# Side-chain replacements in a minibinder for adenosylcobinamide kinase

The target, adenosylcobinamide kinase: MSVLWILGEAKSGKSELAEEIFARLPGKKFYIGTLPRTPKWMSTIKKHAARRPKSWKLIEITDDMDVATEIIRRSGECEVVSVLLDGWGVYLRRRALRWGEENVNATLDDEMIFVNEMYEEYRRLVDVCNYLIVVEHISAAPPTPDDYEADSATWRVRAVVSRCLAEADKVIYHDIEDVSHKDRRFVEKMANEMMMHSKVHIQH

The starting binder, 78 residues long: MNELAKEGYKVIKEFDVSDDLKNVMLTILWAVSGMPEEEVKEHLKKLKKIDNEKIREFIEKLEKVAEEYHKKKRKEKK

This is the structural model for those sequences.
């Protein structure tokens, strides 16, 4: 099983890089989008859709990633499955904010249980994939000391993401100034490394 | 915010890098500061796979800061 994370700045081209690598992966292909369909995000959603091949199966997730996991598990049974998850952090923040609103008097132990549950949700998705690419924008101004509620949700997101990164097979940081990631040979190298890293090699 | 997080912030400020890259460092710091002592070393070792020279440099500095913090906490519990 092979998991690649691509970190990067907003508008760095990390989604395009991920899509180029993903296009070279084998099997049944699922694209998971997590952006809500609101005026703020519609331009981004349309831009992603315009690039996406029609052969990739779209799954849109707002509140429950296990819905995506179940769809993939049932549709990909006995097949090689490749998944591109674009927006794990956006999804996590949405979940962390809602949890905080529902658990206003949460203890640190309660927060750790939530973080563990979110991490396990991610692991269930990983377990149904042969190949997974995750695109993550680590963004936003750092929280200030006077923004405790935002700090709380940001802490939950950061705790989950750090655990996910620790268990990935490869993590790259895509810098807008790093022109080496725009090289077609780099894209091919990354896709080949993902396929060679997995002992389940479809191309014999 | 605990003393490990405070010391980690001081380390992050020393880096002359973008705010977005500092947010990756903050992600690691906040996760580690809330993590049981026995899990920290393994976690940081795994994160060295992040393909970025400045992130790896930060992780190496954070390992030292965390070791000193945990050593101090063990002495205080006796």
């Amino acid at each position: 099983m092979s998991v690649l994370w691509i970190l990067g700045e907003a508008k760095s081209g990390k989604s395009e890089l991920a899509e180029e690598i993903f296009a070279r992966l084998p099997g049944k292909k699922f694209y998971i989008g997590t952006l809500p369909r609101t005026p703020k995000w519609m331009s981004t959603i349309k831009k992603h859709a315009a690039r996406r091949p029609k052969s990739w199966k779209l799954i849109e997730i707002t509140d429950d990633m296990d819905v995506a996991t179940e769809i993939i598990r049932r549709s990909g049974e006995c097949e090689v499955v490749s998944v591109l998850l674009d927006g794990w952090g956006v999804y996590l923040r949405r979940r962390a904010l809602r949890w905080g609103e529902e658990n206003v008097n949460a203890t640190l132990d309660d927060e750790m249980i939530f973080v563990n549950e979110m991490y396990e949700e991610y692991r269930r998705l990983v377990d149904v994939c042969n190949y997974l690419i995750v695109v993550e924008h680590i963004s936003a101004a750092p929280p200030t000391p006077d923004d405790y509620e935002a700090d709380s949700a940001t802490w939950r997101v950061r705790a989950v993401v750090s655990r996910c990164l620790a268990e990935a097979d490869k993590v790259i940081y895509h810098d807008i100034e790093d022109v080496s990631h725009k090289d077609r040979r780099f894209v091919e190298k990354m896709a080949n490394e993902m396929m060679m890293h997995s002992k389940v090699h479809i191309q014999h | 915010m605990n003393e490990l997080a405070k010391e980690g912030y001081k380390v992050i400020k020393e880096f002359d890098v973008s705010d977005d890259l500092k947010n990756v460092m903050l992600t690691i710091l906040w996760a580690v500061s809330g993590m049981p002592e026995e899990e920290v070393k393994e976690h940081l070792k795994k994160l060295k796979k992040i393909d970025n020279e400045k992130i790896r440099e930060f992780i190496e500095k954070l390992e030292k800061v965390a070791e000193e913090y945990h050593k101090k906490k063990r002495k205080e519990k006796k």

The site centers on a target helix carrying Trp155, Arg158, Ser162 and Glu167, flanked by a loop (Ile138 to Pro143) and a strand (Val171 to Tyr173). The binder meets it with helices 2 and 3 and the following loop.

All structures and outcomes here come from computation, with no affinity measured. Each mutant is built from and compared with the template, the best design so far. Replacements are always in the binder.

## Tyrosine in place of Asp19, histidine in place of Asn52, glutamate in place of Lys77

These replacements are predicted to be tolerated, and the template stays unchanged. Unlike the aspartate, Tyr19 rests on target Pro142 and Pro143, while His52 lies against target Tyr173, which the asparagine only grazes. Position 77 stays off the interface. Added contact alone need not improve a design.

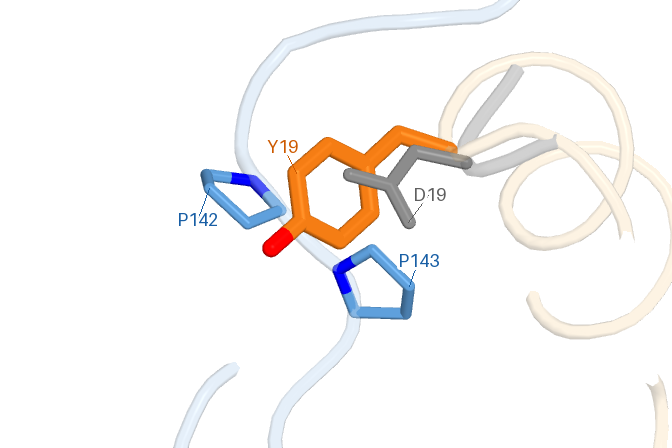
Tyrosine (new, orange) in place of Asp19 (old, gray), beside target Pro142 and Pro143 (blue). These views use one predicted model apiece and draw its polar contacts as dashes; the text counts only contacts that most of the models share.

## Methionine in place of Asn23, isoleucine in place of Trp30, serine in place of His43, tryptophan in place of Ile50

Predicted binding is far weaker, and the mutant cannot be placed reliably on the target. In the template, Asn23 hydrogen-bonds to target Ala140 and Arg158, His43 bonds to target Ser162, and Trp30 and Ile50 cover target Trp155 and Val171, respectively. Disturbing them together probably removes too much support.

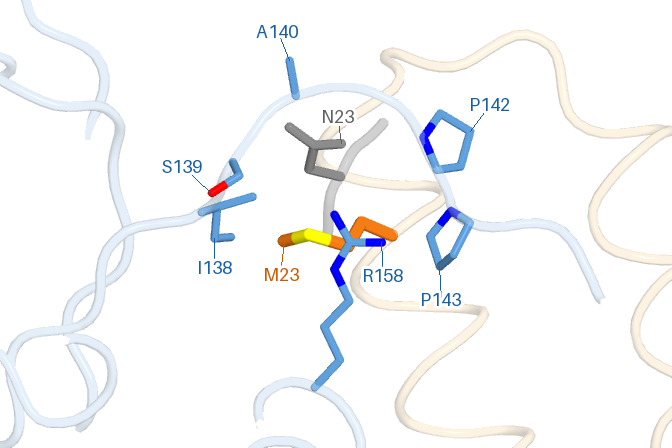
Methionine in place of Asn23, near target Ile138, Ala140 and Arg158.

## Tyrosine in place of Asp19, glutamine in place of Asn23, histidine in place of Asn52, glutamate in place of Lys77

This mutant is predicted to bind better and becomes the template. Only Gln23 separates it from the first mutant, so glutamine earns the credit in this background. The longer amide keeps the hydrogen bond to target Arg158, gives up the one to Ala140 and reaches Ser139, perhaps fitting the target loop better. Tyr19 now bonds to the backbone of target Ala141.

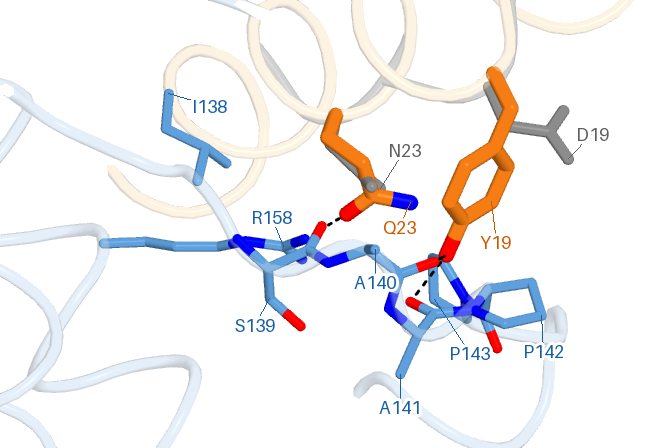
Glutamine in place of Asn23 and tyrosine in place of Asp19, with target Ser139, Ala141 and Arg158.

## Valine in place of Tyr9, glycine in place of Ala31

The pair is computed to be favorable, and both are carried forward. Val9 keeps the contact with target Tyr148 but not Pro145. Whereas Ala31 only brushes the target helix, the Gly31 backbone hydrogen-bonds to target Arg163, and Gln23 and Thr27 gain bonds to target Arg158. Smaller side chains may allow a closer approach, though neither replacement is tested alone.

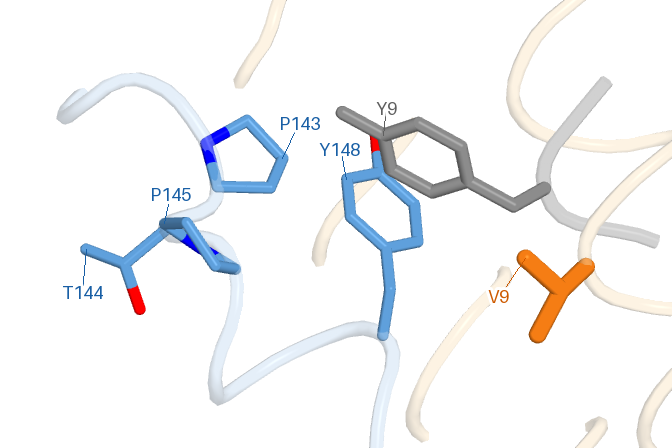
Valine in place of Tyr9, beside target Pro145 and Tyr148.

## Isoleucine in place of Asp20, glutamate in place of Lys22, methionine in place of Thr27

The result is a large predicted loss. Ile20 loses the aspartate's hydrogen bond to target Tyr173, and position 22 contributes little either way. Met27 still touches target Arg158 and Val161 but has no hydroxyl to bond with the arginine. The missing polar contacts are a plausible cause.

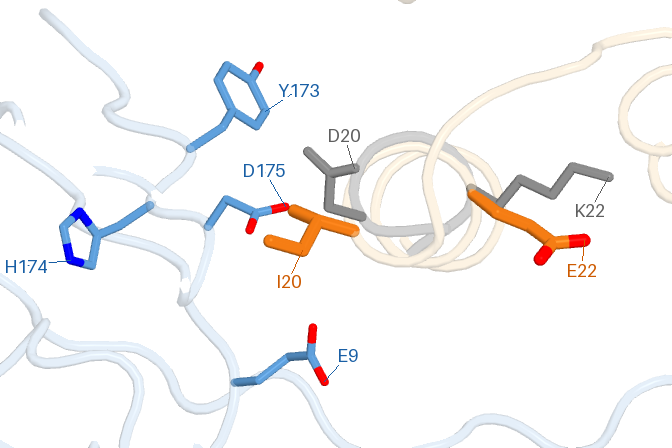
Isoleucine in place of Asp20 and glutamate in place of Lys22, with target Glu9 and Tyr173 and the template overlaid on the new pose.

## Valine in place of Ile12, methionine in place of Lys22, phenylalanine in place of Leu47

Together these are predicted to be severely damaging, leaving no trustworthy complex. Ile12 and Lys22 hardly engage the target in the template, whereas Leu47 sits against target Leu165 and Ala166. Crowding by the aromatic ring is possible but unproven.

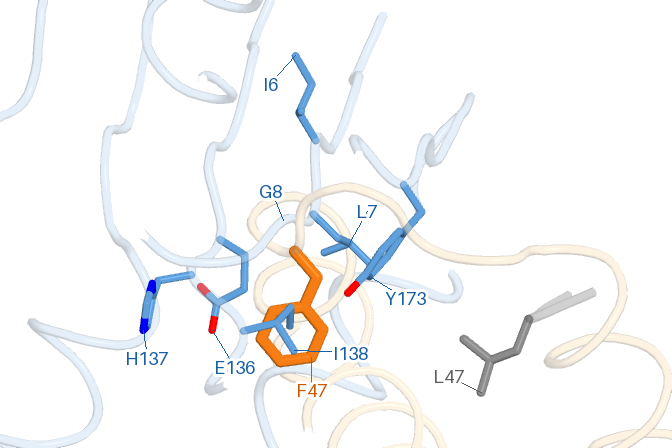
Phenylalanine in place of Leu47, superimposed on the template's pose, with target Leu7, Ile138 and Tyr173.

## Leucine in place of Lys22 and Gln23, alanine in place of Ile50

The mutant is predicted to bind much worse, and its placement is uncertain. Leucine cannot reproduce the side-chain hydrogen bond from Gln23 to target Arg158, and alanine offers target Val171 less surface than Ile50 does. Either could matter.

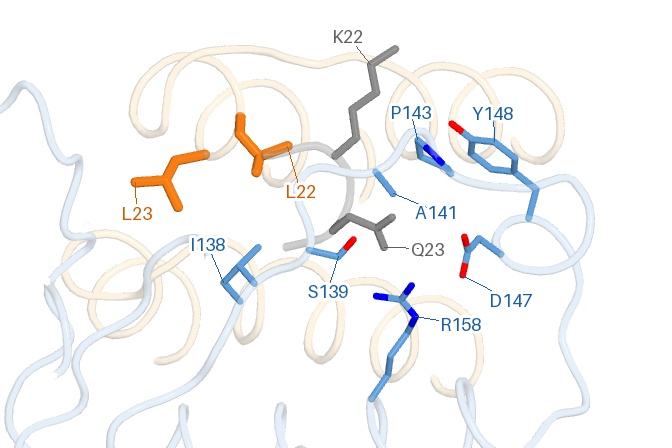
Leucine in place of Gln23 and Lys22, superimposed on the template's pose, with target Pro143 and Arg158.

## Alanine in place of Tyr19, valine in place of Gly34, isoleucine in place of Lys46

This set is computed to be strongly unfavorable, with no dependable binding geometry. It removes the ring lying on target Ala141 to Pro143 and the positive charge paired with target Glu167. Valine may also strain the binder loop where flexible Gly34 sits.

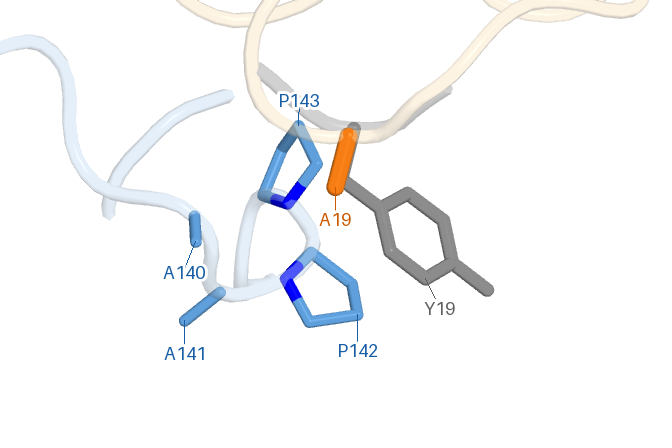
Alanine in place of Tyr19, beside target Ala140 to Pro143.

## Asparagine in place of Tyr19, tyrosine in place of His43

Here predicted binding is weaker. Asn19 touches the same target loop residues as the tyrosine. Tyr43 keeps the hydrogen bond to target Ser162 while shifting its packing from target Arg163 to Ala166. These modest changes do not clearly explain the result.

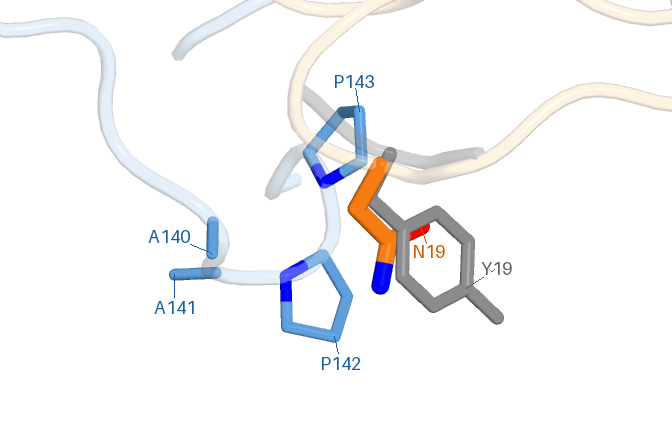
Asparagine in place of Tyr19, beside target Ala140 to Pro143.

## Histidine in place of Val9, glutamine in place of Asp20, proline in place of Leu26, glutamate in place of Lys46

A large predicted loss follows. Leu26 spans target Pro143, Asp147, Tyr148 and Arg158; proline retains only Tyr148 and may distort binder helix 2. Glu46 trades the salt bridge with target Glu167 for a like charge. His9 still meets target Tyr148 and Gln20 gains a hydrogen bond to target Glu9, apparently without compensating.

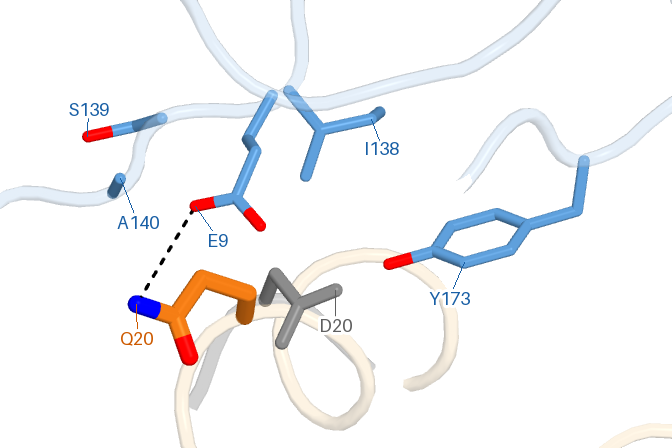
Glutamine in place of Asp20, near target Glu9, Ala140 and Tyr173.

## Leucine in place of Asp20 and Lys49

The two leucines are predicted to be damaging. Leu20 contacts target Ile138 and Tyr173 but lacks the aspartate's hydrogen bond. Lys49 bonds to the backbone of target Ala166 and Ala168, at a helix end well suited to a positive charge, whereas Leu49 makes no lasting contact. Binder Asp51 also loses its backbone bond to target Val171, suggesting that this edge loosens.

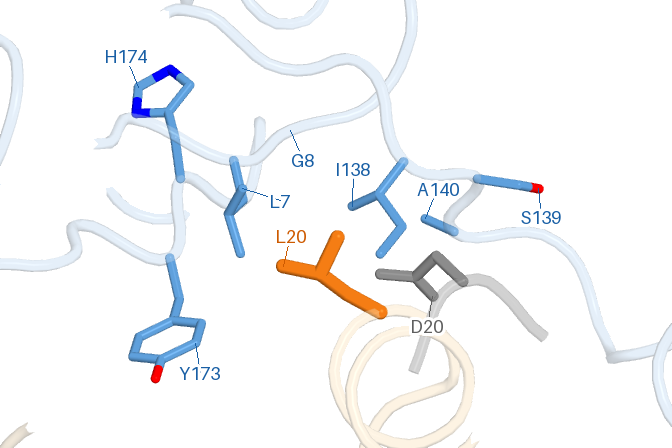
Leucine in place of Asp20, near target Ile138 and Tyr173.

## Arginine in place of Lys13, serine in place of Thr27

Predicted binding becomes much weaker. Position 13 shifts from target Tyr148 to Pro145. Ser27 still touches target Arg158 but loses threonine's hydrogen bond to it, along with the packing against target Val161 and Ser162. Threonine's methyl group may both fill space and orient the hydroxyl, although Arg13 could share the blame.

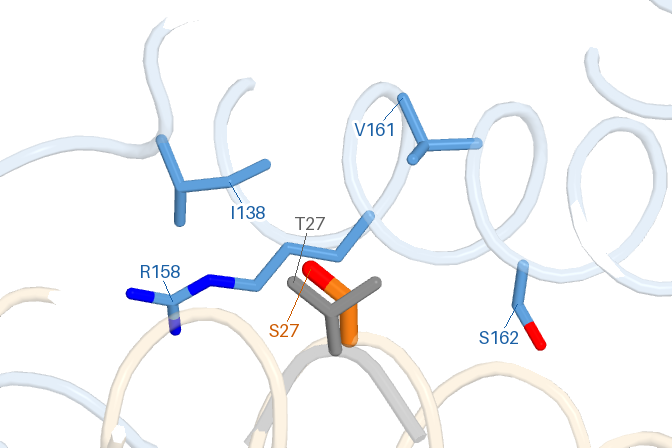
Serine in place of Thr27, with target Arg158, Val161 and Ser162.

## Phenylalanine in place of Tyr19, tyrosine in place of Leu21 and His43, arginine in place of Lys46

The combination is computed to be highly unfavorable and yields no reliable pose. All these positions touch the target in the template. Larger side chains against target Tyr173, Ser162 and Glu167 may fit poorly, but the cause cannot be assigned.

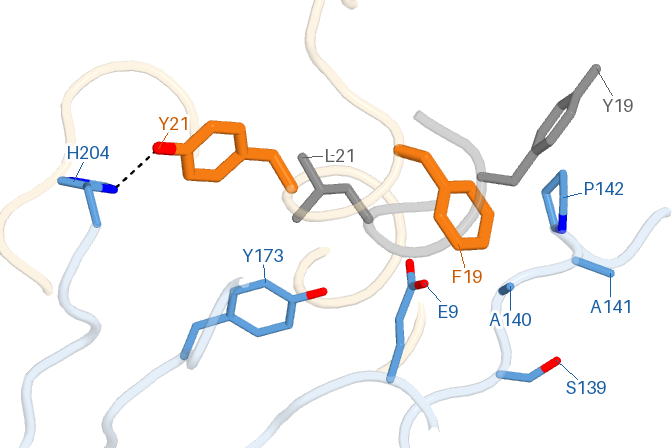
Phenylalanine in place of Tyr19 and tyrosine in place of Leu21, with target Pro142 and Tyr173.

## Serine in place of Lys46, phenylalanine in place of Leu47

This mutant is predicted to bind far worse. Ser46 still touches target Ala166 but cannot form the salt bridge to Glu167. Phe47 adds contact with target Ser162, yet binder Tyr19, Asp20 and Gln23 all lose interactions, as though the bulkier ring shifts the binder.

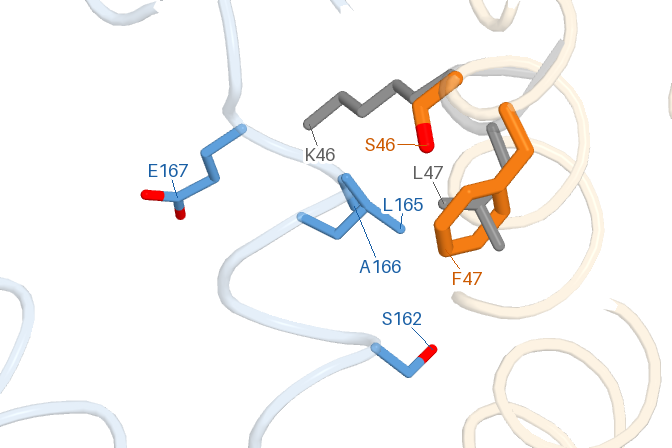
Phenylalanine in place of Leu47 and serine in place of Lys46, with target Ser162 and Leu165 to Glu167.

## Alanine in place of Asp20, proline in place of Gly34, alanine in place of Val40

These replacements are predicted to be advantageous, and all enter the template. Ala20 gives up the hydrogen bond to target Tyr173 but touches target Glu9 without a like charge. Pro34 only skims the target, and position 40 stays clear of it. Binder Val24 regains contact with target Leu7, and Trp30 a backbone bond to target Trp155, while Gly31 loses its bond. Relief of repulsion is a reasonable explanation, though Ala20 is not tested alone.

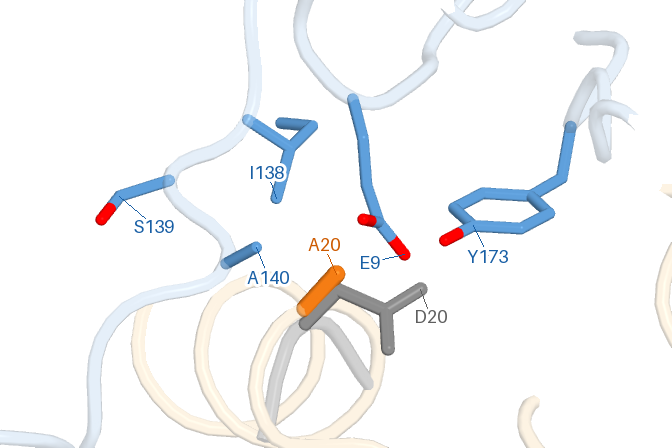
Alanine in place of Asp20, near target Glu9 and Tyr173.

## Isoleucine in place of Val9, asparagine in place of Tyr19 and Gln23, valine in place of Leu21

Predicted binding is essentially unchanged, so the template stands. Ile9 and Val21 preserve the contacts with target Tyr148 and Tyr173, respectively. Both asparagines add hydrogen bonds to the target loop's backbone, and Asn23 still holds target Arg158. In this setting, the shorter amide appears to serve too.

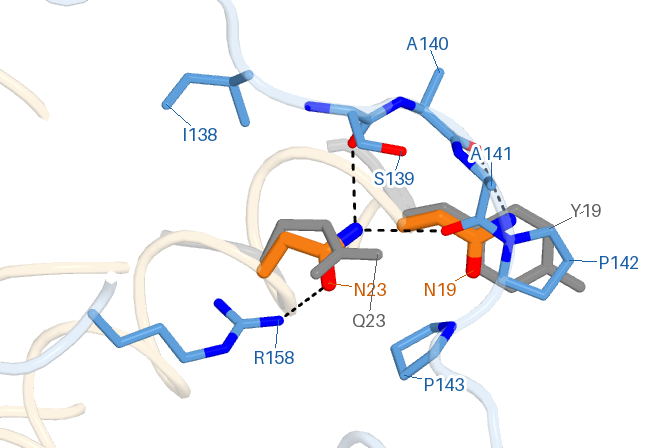
Asparagine in place of Gln23 and Tyr19, with target Ser139 to Pro143 and Arg158.

## The final design

The best design is the template containing Val9, Tyr19, Ala20, Gln23, Gly31, Pro34, Ala40, His52 and Glu77. It is predicted to bind far better than the start, with a confidently modelled interface.

Its sequence: MNELAKEGVKVIKEFDVSYALKQVMLTILWGVSPMPEEEAKEHLKKLKKIDHEKIREFIEKLEKVAEEYHKKKRKEEK

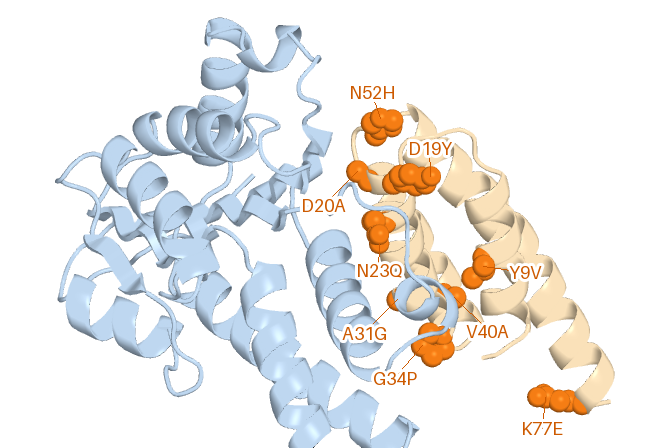
The final complex, with the target pale blue, the binder pale orange and side chains that differ from the start as orange spheres.

## What this target wants from a binder

The predictions favor a helix 2 organized around target Arg158: an amide at binder position 23, threonine at 27, and the hydrophobic bulk of Leu26 and Trp30. Tyrosine or asparagine at 19 can cover the target loop, and aliphatic residues at 21 and 24 suit target Tyr173. Small, neutral Ala20 appears to suit the spot beside target Glu9.

Along helix 3 and the following loop, they favor His43 at target Ser162, Lys46 paired with target Glu167, Leu47 on target Leu165, Lys49 at the target helix's end, and Ile50 and Asp51 along target Val171.

They disfavor mutants that lose the hydrogen bonds at 23 or 27, replace Lys46 or Lys49, put proline at 26, or carry larger rings at 43 or 47. Because these replacements come in groups, each warning about a single position remains an inference.